The target was the cell division protein ZapA from Gammaproteobacteria.

Target sequence: MSDSSMNVHVTIMDKDYQIACPPSEREALHRAAEELDDRMRVIRSSGNVIGLERIAVMTALNLCYELQQTKGHGQNSSKASTEALQRMMEKLGSALSED

Starting antibody Fv, numbered sequentially along each chain: VH: EVQLQESGPSLVKPSQTLSLTCSVTGDSITRYRWSWIRKFPGNKLEYMGYIDDEGDTGYHPSLKSRISITRDTSKNQHYLQLSSVTTEDTATYYCANDRMEYWGEGTLVTVSA VL: DIVLTQSPATLSVTPGDSVSLSCRASQSVSDYLHWYQQKSHESPRLLIKYIDIRVSGIPSRFSGSGSGTDFTLSINSVETEDFGMYFCQQSKSSLVTFGGGTKLEIK

This is the structural model for those sequences.
């Protein structure tokens, strides 16, 4: 029954991270890390984004966009919020690429 | 779904250069690291090296002087070159994606006079 | 260089038997230990990643365990399609290594 934290090692963009999590969450953490790594590599490969921080920010914005789509499934007001977020992500992407 | 296919000559003479192509469909080779692995007679696997999404490579130390992994992003292909081959380089050669979840079918290369 | 030592080299069993395959690492590989199956004339197939996480589509009779340097692949009630080679692989180093393999064959 005890689900005390353990240290789990995951790799994201070729860097090792040690993350405390309950043993019952270990599989979910590995799946999340692999998905994050995949998404960050898509961002790096699709443009001239420079630096791990900028890639992480763009990846996080994409995830926020997808989260809005999931919450907005079947609701009109959520659609408008999702489109606004998408427009902001395009503007931020352009600004980050120019640096 | 990512699919990989190896191609190239099945017979190479000693001292020549072995050249193989990995053709990738279902994803862009600029997104991930891609690997070459070989299996010797006797069922031993050897990781040969990789090319990453930025075009940088890493090679097994035992092969470093003879191996070259390159890519052509317009064709979505990676290439393996192994120079100065001997009969000990006879193996089935595979390419695989970065976490080695997807492998090609493999191609047997025999090095024989 | 991280050396993975697999034992036994060959394991002869009857379908229905339960078996355990060992992999020992020369130094800690943390969570970065994976298991592959390779049947005759097929490409390697990833079974288990990160010690004990079964890949989608892999039957539940396959399970992994261990930590640090000692790892086990277990097959509960071997089926006829399970015969073939089994390899462990570490990815703690960017230049990965494989174990020497265990051949699972019919008795």
């Amino acid at each position: 029954m005890s689900d005390s934290s353990m240290n789990v090692h995951v790799t994201i963009m070729d860097k090792d991270y040690q993350i405390a999590c309950p043993p019952s969450e270990r599989e979910a953490l590995h799946r999340a890390a692999e998905e994050l790594d995949d998404r960050m590599r898509v961002i790096r490969s699709s443009g001239n984004v420079i630096g791990l921080e900028r890639i992480a920010v763009m990846t996080a914005l994409n995830l926020c966009y997808e989260l809005q789509q999931t919450k907005g499934h079947g609701q009109n007001s959520s659609k408008a919020s999702t489109e606004a977020l998408q427009r902001m992500m395009e503007k931020l992407g352009s600004a980050l690429s120019e640096d | 779904e990512v699919q990989l296919q190896e191609s190239g000559p099945s017979l190479v003479k000693p001292s020549q250069t072995l050249s193989l192509t990995c053709s990738v469909t279902g994803d862009s080779i600029t997104r991930y690291r891609w690997s070459w692995i070989r299996k010797f007679p006797g069922n031993k696997l050897e990781y040969m090296g990789y090319i990453d999404d930025e075009g940088d490579t890493g090679y097994h130390p035992s092969l470093k002087s003879r191996i070259s992994i390159t890519r052509d992003t317009s064709k979505n292909q990676h290439y393996l070159q192994l120079s100065s081959v001997t009969t000990e380089d006879t193996a089935t050669y595979y390419c695989a994606n970065d976490r080695m979840e997807y492998w090609g079918e493999g191609t047997l290369v025999t090095v024989s006079a | 260089d991280i050396v993975l030592t697999q034992s036994p080299a060959t394991l002869s069993v009857t379908p229905g038997d339960s078996v355990s395959l060992s992999c020992r690492a020369s130094q800690s590989v943390s969570d970065y230990l994976h298991w592959y199956q390779q049947k005759s004339h097929e490409s390697p197939r990833l079974l288990i990643k990160y010690i004990d996480i079964r890949v989608s589509g892999i039957p539940s009779r396959f399970s992994g365990s261990g930590s640090g340097t000692d790892f086990t692949l277990s097959i509960n009630s071997v089926e006829t399609e399970d015969f073939g080679m089994y390899f462990c692989q570490q990815s703690k180093s960017s230049l990965v290594t494989f174990g020497g393999g265990t051949k699972l064959e019919i008795k």

All structures and binding effects here were computationally predicted, not measured.

## Variant 1

The swaps were heavy-chain arginine 31 to aspartate and tyrosine 32 to asparagine, plus light-chain lysine 49 to methionine and isoleucine 53 to arginine. The heavy-chain pair had rested on target Val42, Asp38 and Arg41. Lys49 had salt-bridged target Glu34, and Ile53 had touched target Glu27 and His30.

Benchmarked against the reference, initially the starting design, this variant ranked far lower for predicted binding. It had no reliable pose, perhaps from losing packing and a charge pair together.

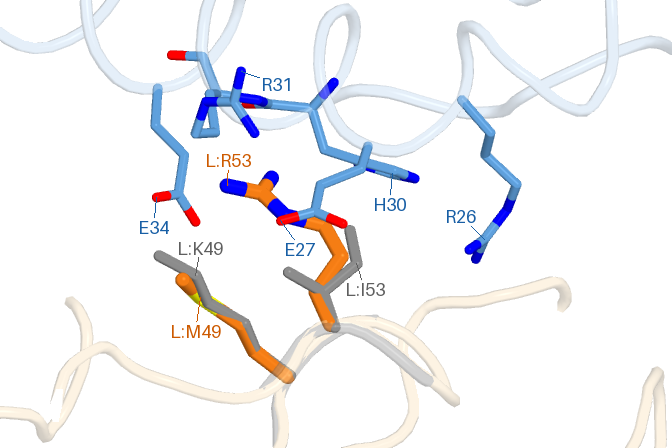
Light-chain Ile53 to arginine and Lys49 to methionine near target Glu27, His30 and Glu34, with old side chains gray, new ones orange and target residues blue. Throughout, dashed lines are the polar contacts of just the one model drawn; the description keeps to bonds found in a majority of the models.

## Variant 2

Heavy-chain aspartate 98 to glutamate, near target Asp37, came with light-chain serine 30 to glycine, tyrosine 32 to leucine and tyrosine 50 to aspartate. Ser30 and Tyr32 had lined the target strand around His9, while Tyr50 had contacted target Arg26, His30 and Glu34.

These swaps likely disfavored complex formation strongly, and no dependable pose emerged. Removing both rings and putting an acid beside target Glu34 were plausible causes.

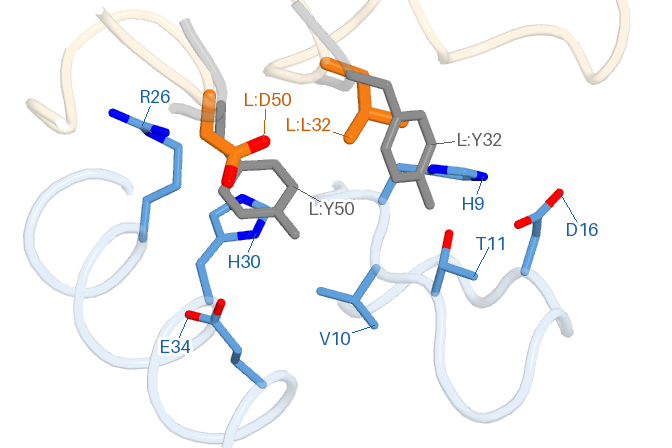
Light-chain Tyr32 to leucine and Tyr50 to aspartate with target His9, Val10, His30 and Glu34.

## Variant 3

This combined heavy-chain aspartate 53 to threonine, glutamate 54 to isoleucine and arginine 99 to leucine with light-chain aspartate 31 to leucine. Asp53 had paired with target Arg41 and Arg44, and Glu54 had grazed the latter. Arg99 had bridged target Glu34, Asp37 and Asp38, while Asp31 had held target Arg26 and His30.

With these swaps in, predicted affinity fell sharply and the docking became uncertain. Neutral side chains could not replace those salt bridges, which probably mattered.

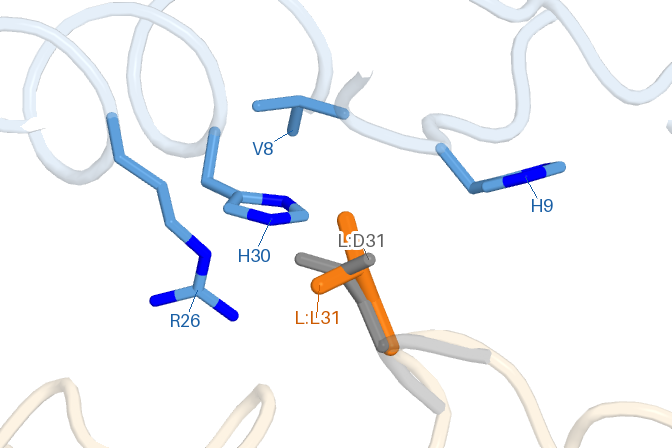
Light-chain Asp31 to leucine beside target Arg26 and His30.

## Variant 4

The light chain took serine 30 to arginine, aspartate 31 to tyrosine, tyrosine 32 to tryptophan and aspartate 52 to glutamate. Both aspartates had paired with target Arg26. Ser30 and Tyr32 had touched target His9, with Tyr32 also hydrogen-bonding to target Val10, Thr11 and Asp16.

Recognition was predicted to deteriorate severely, with no credible pose. The loop may have become too bulky while also losing an acid.

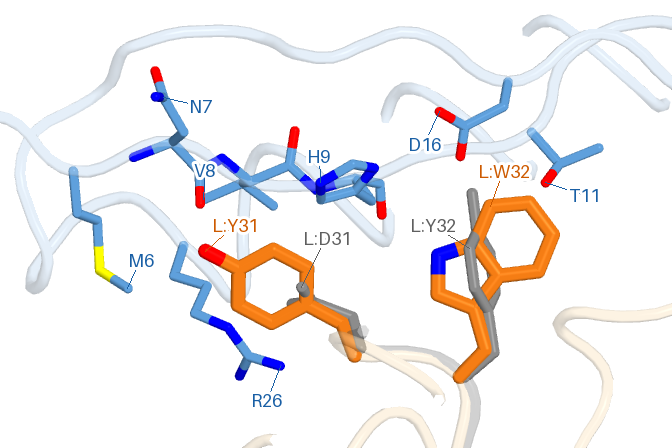
Light-chain Tyr32 to tryptophan and Asp31 to tyrosine near target His9, Thr11 and Arg26.

## Variant 5

Heavy-chain arginine 99 to lysine altered the partner of target Glu34, Asp37 and Asp38. Light-chain aspartate 31 to methionine replaced a partner of target Arg26 and His30.

This binder was modelled to engage far less tightly than the reference and could not be placed reliably. Lysine kept the charge but lacked arginine's broad hydrogen-bonding head, and methionine offered no charge. Either could have been responsible.

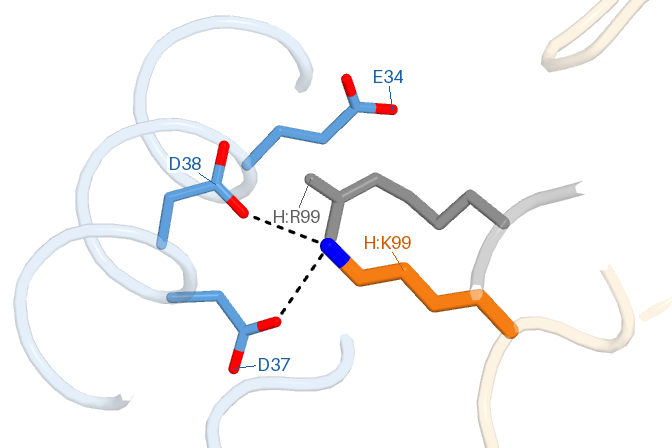
Heavy-chain Arg99 to lysine facing target Glu34, Asp37 and Asp38.

## Variant 6

Light-chain aspartate 31 to phenylalanine and lysine 49 to tyrosine replaced residues salt-bridged to target Arg26 and Glu34, respectively.

The variant ranked far below the reference for predicted binding and lacked a trustworthy pose. Aromatic rings were presumably poor substitutes for complementary charges on this polar helix.

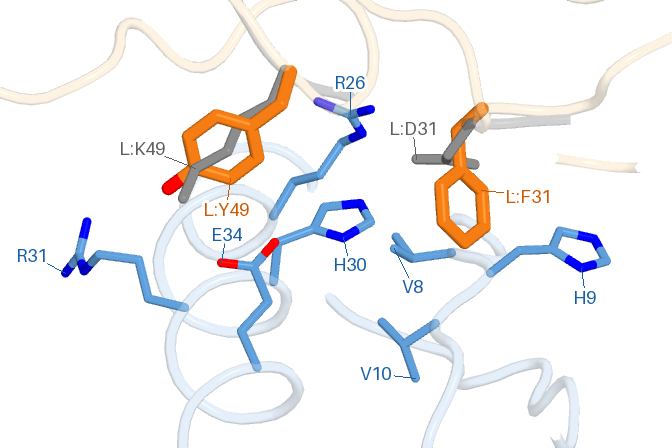
Light-chain Asp31 to phenylalanine and Lys49 to tyrosine near target Arg26, His30 and Glu34.

## Variant 7

Heavy-chain arginine 31 to threonine changed a residue lying on target Val42. Heavy-chain aspartate 53 to glutamate lengthened the partner of target Arg41 and Arg44.

The pair likely favored complex formation, and this became the reference. Thr31 leaned on target Arg41. Glu53 kept the salt bridges and added packing on target Arg44, despite approaching target Asp14. Longer reach may have helped, though neither swap was tested alone.

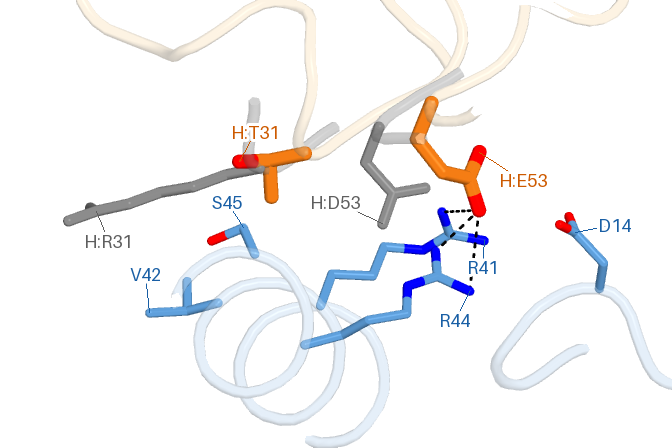
Heavy-chain Asp53 to glutamate and Arg31 to threonine around target Arg41, Val42 and Arg44.

## Variant 8

Heavy-chain tyrosine 32 to lysine and arginine 99 to phenylalanine joined light-chain serine 30 to glutamine and isoleucine 53 to asparagine. The heavy-chain pair had covered the target helix from Glu34 to Arg41. Ser30 had touched target His9, and Ile53 target Glu27 and His30.

Predicted affinity dropped steeply, and the binder docked differently. Lys32 and Phe99 made no lasting contact, Gln30 brushed target His30, and Asn53 landed on target Met6 and Asn7. Losing Arg99 may have released the original pose.

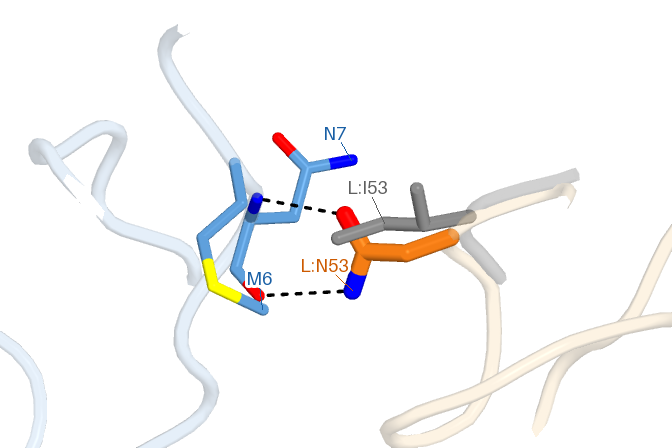
Light-chain Ile53 to asparagine with target Met6 and Asn7.

## Variant 9

The swaps were heavy-chain threonine 31 to leucine and arginine 99 to isoleucine, plus light-chain aspartate 31 to alanine and isoleucine 53 to arginine. In order, the old residues had contacted the target at Arg41, the acidic patch around Asp37, Arg26 with His9 and His30, and Glu27 with His30.

Recognition was expected to worsen greatly, and no convincing pose formed. Heavy-chain Arg99 and light-chain Asp31 had again gone together, making lost charge pairing the leading suspect.

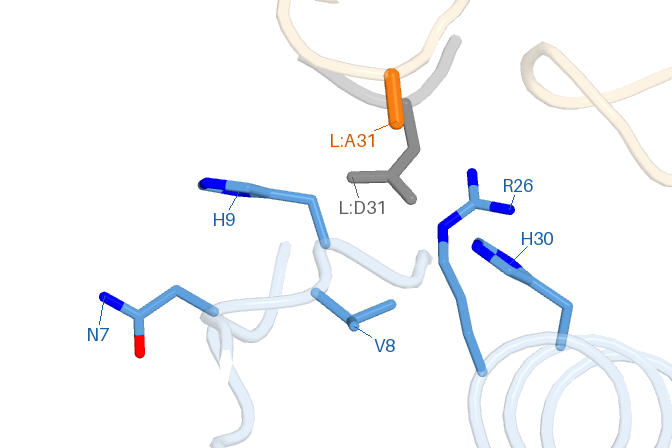
Light-chain Asp31 to alanine near target His9, Arg26 and His30.

## Variant 10

Heavy-chain tyrosine 32 to glycine removed a side chain touching target Asp38 and Arg41. Light-chain serine 30 to lysine replaced one against target His9.

This binder was predicted to engage less tightly than the reference. Lys30 kept the His9 contact and bridged to target Asp16, but Gly32 held nothing, and neighboring heavy-chain contacts shifted. Glycine's flexibility may have unsettled that loop, outweighing the new salt bridge.

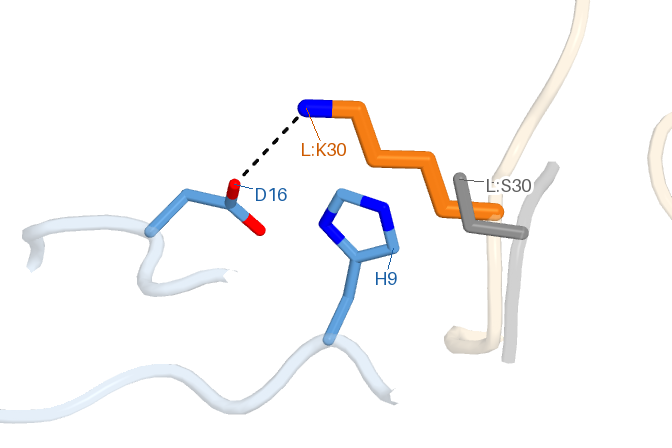
Light-chain Ser30 to lysine with target His9 and Asp16.

## Variant 11

Light-chain aspartate 31 to glutamate was the only swap. Asp31 had salt-bridged target Arg26 and hydrogen-bonded to target His30 and the His9 backbone.

It ranked about equal to the reference for predicted binding and was not kept. Glu31 preserved the Arg26 and His30 interactions, trading the backbone bond for packing on target Val8 and His9. Charge apparently mattered more than length.

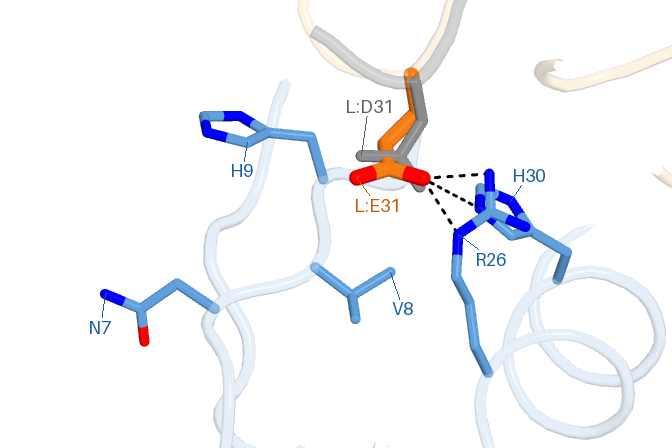
Light-chain Asp31 to glutamate among target Val8, His9, Arg26 and His30.

## Variant 12

Heavy-chain glutamate 54 to isoleucine changed a CDR-H2 residue with no persistent target contact.

The swap likely promoted complex formation, giving a new reference. Ile54 packed on target Arg44, plausibly against its aliphatic stem. Heavy-chain Asp52 gained a salt bridge to that arginine, and heavy-chain Thr30 a backbone hydrogen bond to target Ser45, although heavy-chain Thr31 and Tyr32 lost contacts. This swap had also been in variant 3, where its companions probably masked the benefit.

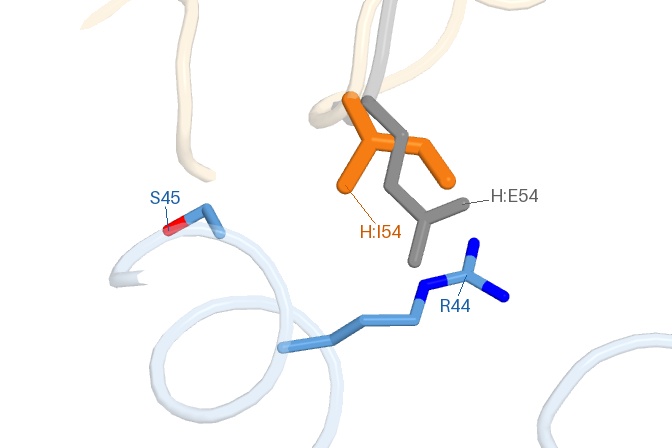
Heavy-chain Glu54 to isoleucine beside target Arg44 and Ser45.

## Variant 13

The light chain received serine 30 to tyrosine, tyrosine 32 to phenylalanine, serine 94 to threonine and valine 96 to tyrosine. Ser30 had touched target His9, and Tyr32 target Val10 and the Thr11 backbone. The CDR-L3 pair had no stable contacts.

Predicted affinity rose, and all these swaps entered the reference. Tyr30 and Phe32 both lay against target His9, Phe32 still covered target Val10, and Thr94 reached target Asp14. Tyr96 stayed clear of the target. Aromatic packing along the strand may have explained the gain, but no swap was isolated.

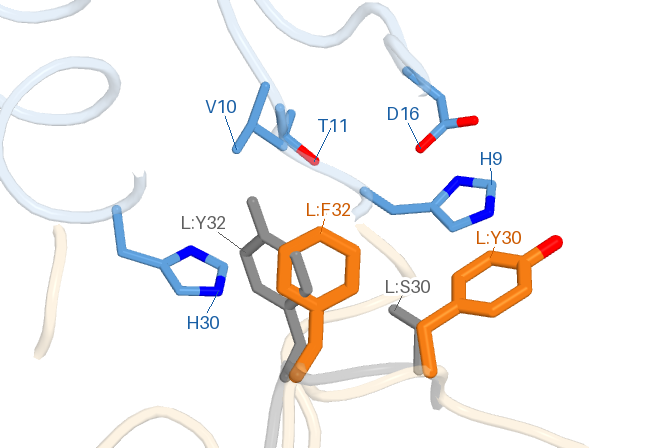
Light-chain Tyr32 to phenylalanine and Ser30 to tyrosine along target His9, Val10 and Thr11.

## Variant 14

Heavy-chain threonine 30 to valine, at the backbone contact with target Ser45, accompanied light-chain aspartate 31 to arginine, tyrosine 50 to lysine and aspartate 52 to threonine. Both aspartates had bridged target Arg26, and Tyr50 had lain across target His30 and Glu34.

Modelled recognition deteriorated badly, leaving no reliable pose. Surrounding target Arg26 with positive charge instead of acids probably caused repulsion.

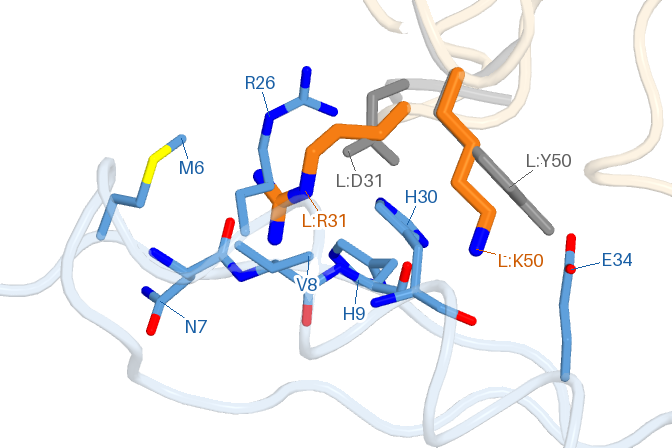
Light-chain Asp31 to arginine and Tyr50 to lysine near target Arg26, His30 and Glu34.

## Variant 15

Heavy-chain glutamate 53 to proline replaced the partner of target Arg41 and Arg44. Light-chain phenylalanine 32 to aspartate replaced the ring on target His9 and Val10.

This binder was expected to engage much less tightly than the reference, and its placement was uncertain. Proline could not form salt bridges, while aspartate probably suited the strand's nonpolar contact poorly.

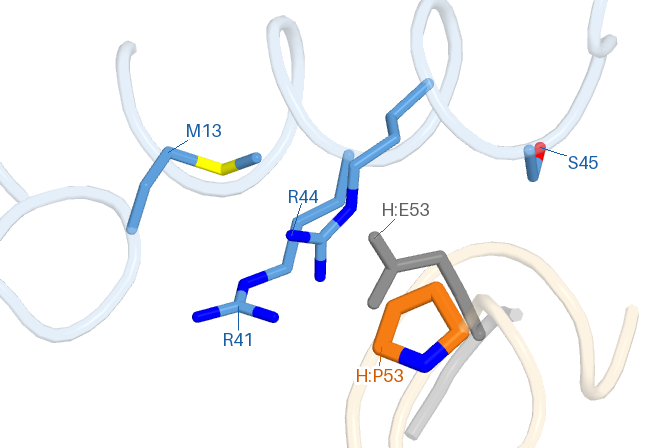
Heavy-chain Glu53 to proline beside target Arg41, Arg44 and Ser45.

## Variant 16

Heavy-chain aspartate 98 to histidine removed a negative charge near target Asp37 and Asp38. It came with light-chain aspartate 31 to glutamate, facing target Arg26 and His30.

Predicted binding ranked about level with the reference, which stayed. His98 packed on target Arg41, and Glu31 kept the aspartate's interactions. The contacts did not explain why relieving the like-charge pairing brought no gain.

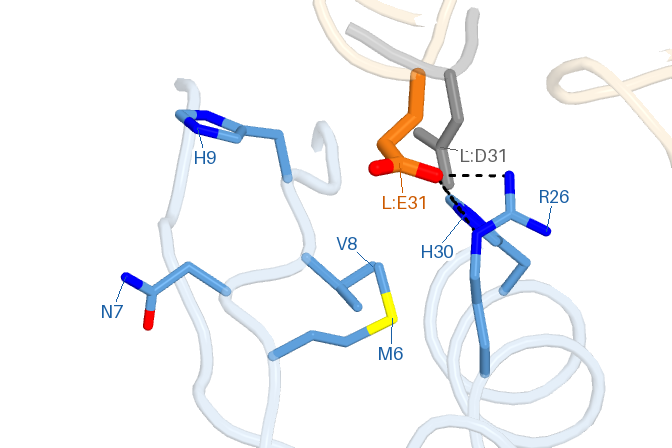
Light-chain Asp31 to glutamate with target Val8, Arg26 and His30.

## Variant 17

The heavy chain took threonine 30 to alanine, threonine 31 to arginine, tyrosine 32 to lysine and arginine 33 to glutamate. Thr30 had bonded to target Ser45, Thr31 had skimmed the helix, and Tyr32 had touched target Asp38. Arg33 had bridged target Asp14 while sitting near target Arg41.

The set likely left complex formation about unchanged and was not adopted. Glu33 bridged target Arg41 instead, and Arg31 touched target Val42. Ala30 and Lys32 made little or no contact, and light-chain Thr94 left target Asp14. Gains and losses seemingly cancelled.

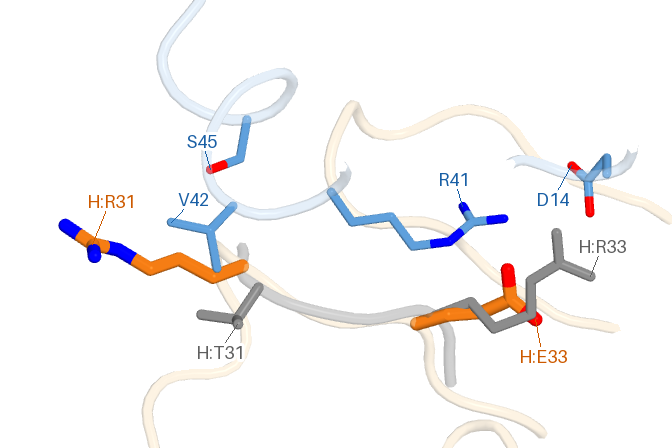
Heavy-chain Thr31 to arginine and Arg33 to glutamate near target Asp14, Arg41 and Val42.

## Variant 18

Heavy-chain threonine 30 to alanine, at the target Ser45 contact, was paired with light-chain aspartate 31 to glutamate, at target Arg26 and His30.

Predicted affinity held roughly steady, so the reference remained. Ala30 only brushed target Ser45, while Glu31 kept its charge pair and added packing. The Ser45 hydrogen bond appeared dispensable.

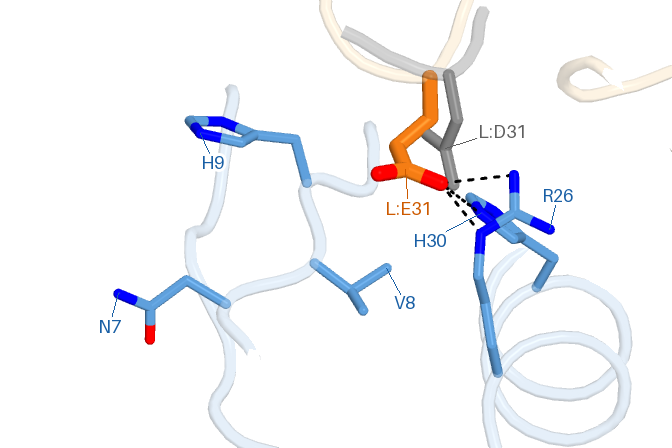
Light-chain Asp31 to glutamate next to target Val8, His9, Arg26 and His30.

## What the predictions favored

The best design was variant 13, which carried the swaps from variants 7 and 12. It ranked far above the start for predicted binding, with a confidently modelled interface.

Final sequence: VH: EVQLQESGPSLVKPSQTLSLTCSVTGDSITTYRWSWIRKFPGNKLEYMGYIDEIGDTGYHPSLKSRISITRDTSKNQHYLQLSSVTTEDTATYYCANDRMEYWGEGTLVTVSA VL: DIVLTQSPATLSVTPGDSVSLSCRASQSVYDFLHWYQQKSHESPRLLIKYIDIRVSGIPSRFSGSGSGTDFTLSINSVETEDFGMYFCQQSKSTLYTFGGGTKLEIK

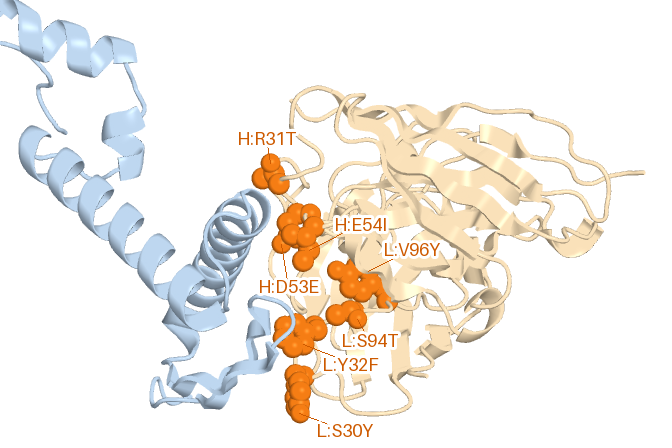
The whole final complex, with the target pale blue, the binder pale orange and side chains that differ from the start as orange spheres.

The predictions favored matching the charges along the target's helix. Target Arg26 suited an acid at light-chain 31, either aspartate or glutamate, supported by light-chain Asp52. The target's Glu34, Asp37 and Asp38 patch suited heavy-chain Arg99, with light-chain Lys49 and Tyr50 also on Glu34. Target Arg41 and Arg44 suited heavy-chain Glu53 and Asp52, with hydrophobic Ile54 alongside, the only improvement traced to a single swap.

On the target strand at His9 and Val10, the models favored aromatic packing from light-chain Tyr30 and Phe32. Heavy-chain positions 30 to 33 and 98 looked more tolerant.

The changes to avoid were removing the acid at light-chain 31 or 52, or replacing heavy-chain Arg99, light-chain Lys49 or light-chain Tyr50. The same went for neutral residues at heavy-chain 53 and leucine, aspartate or tryptophan at light-chain 32. Each appeared only in variants with far worse predicted binding, but always alongside other swaps, so their individual costs remained inferences.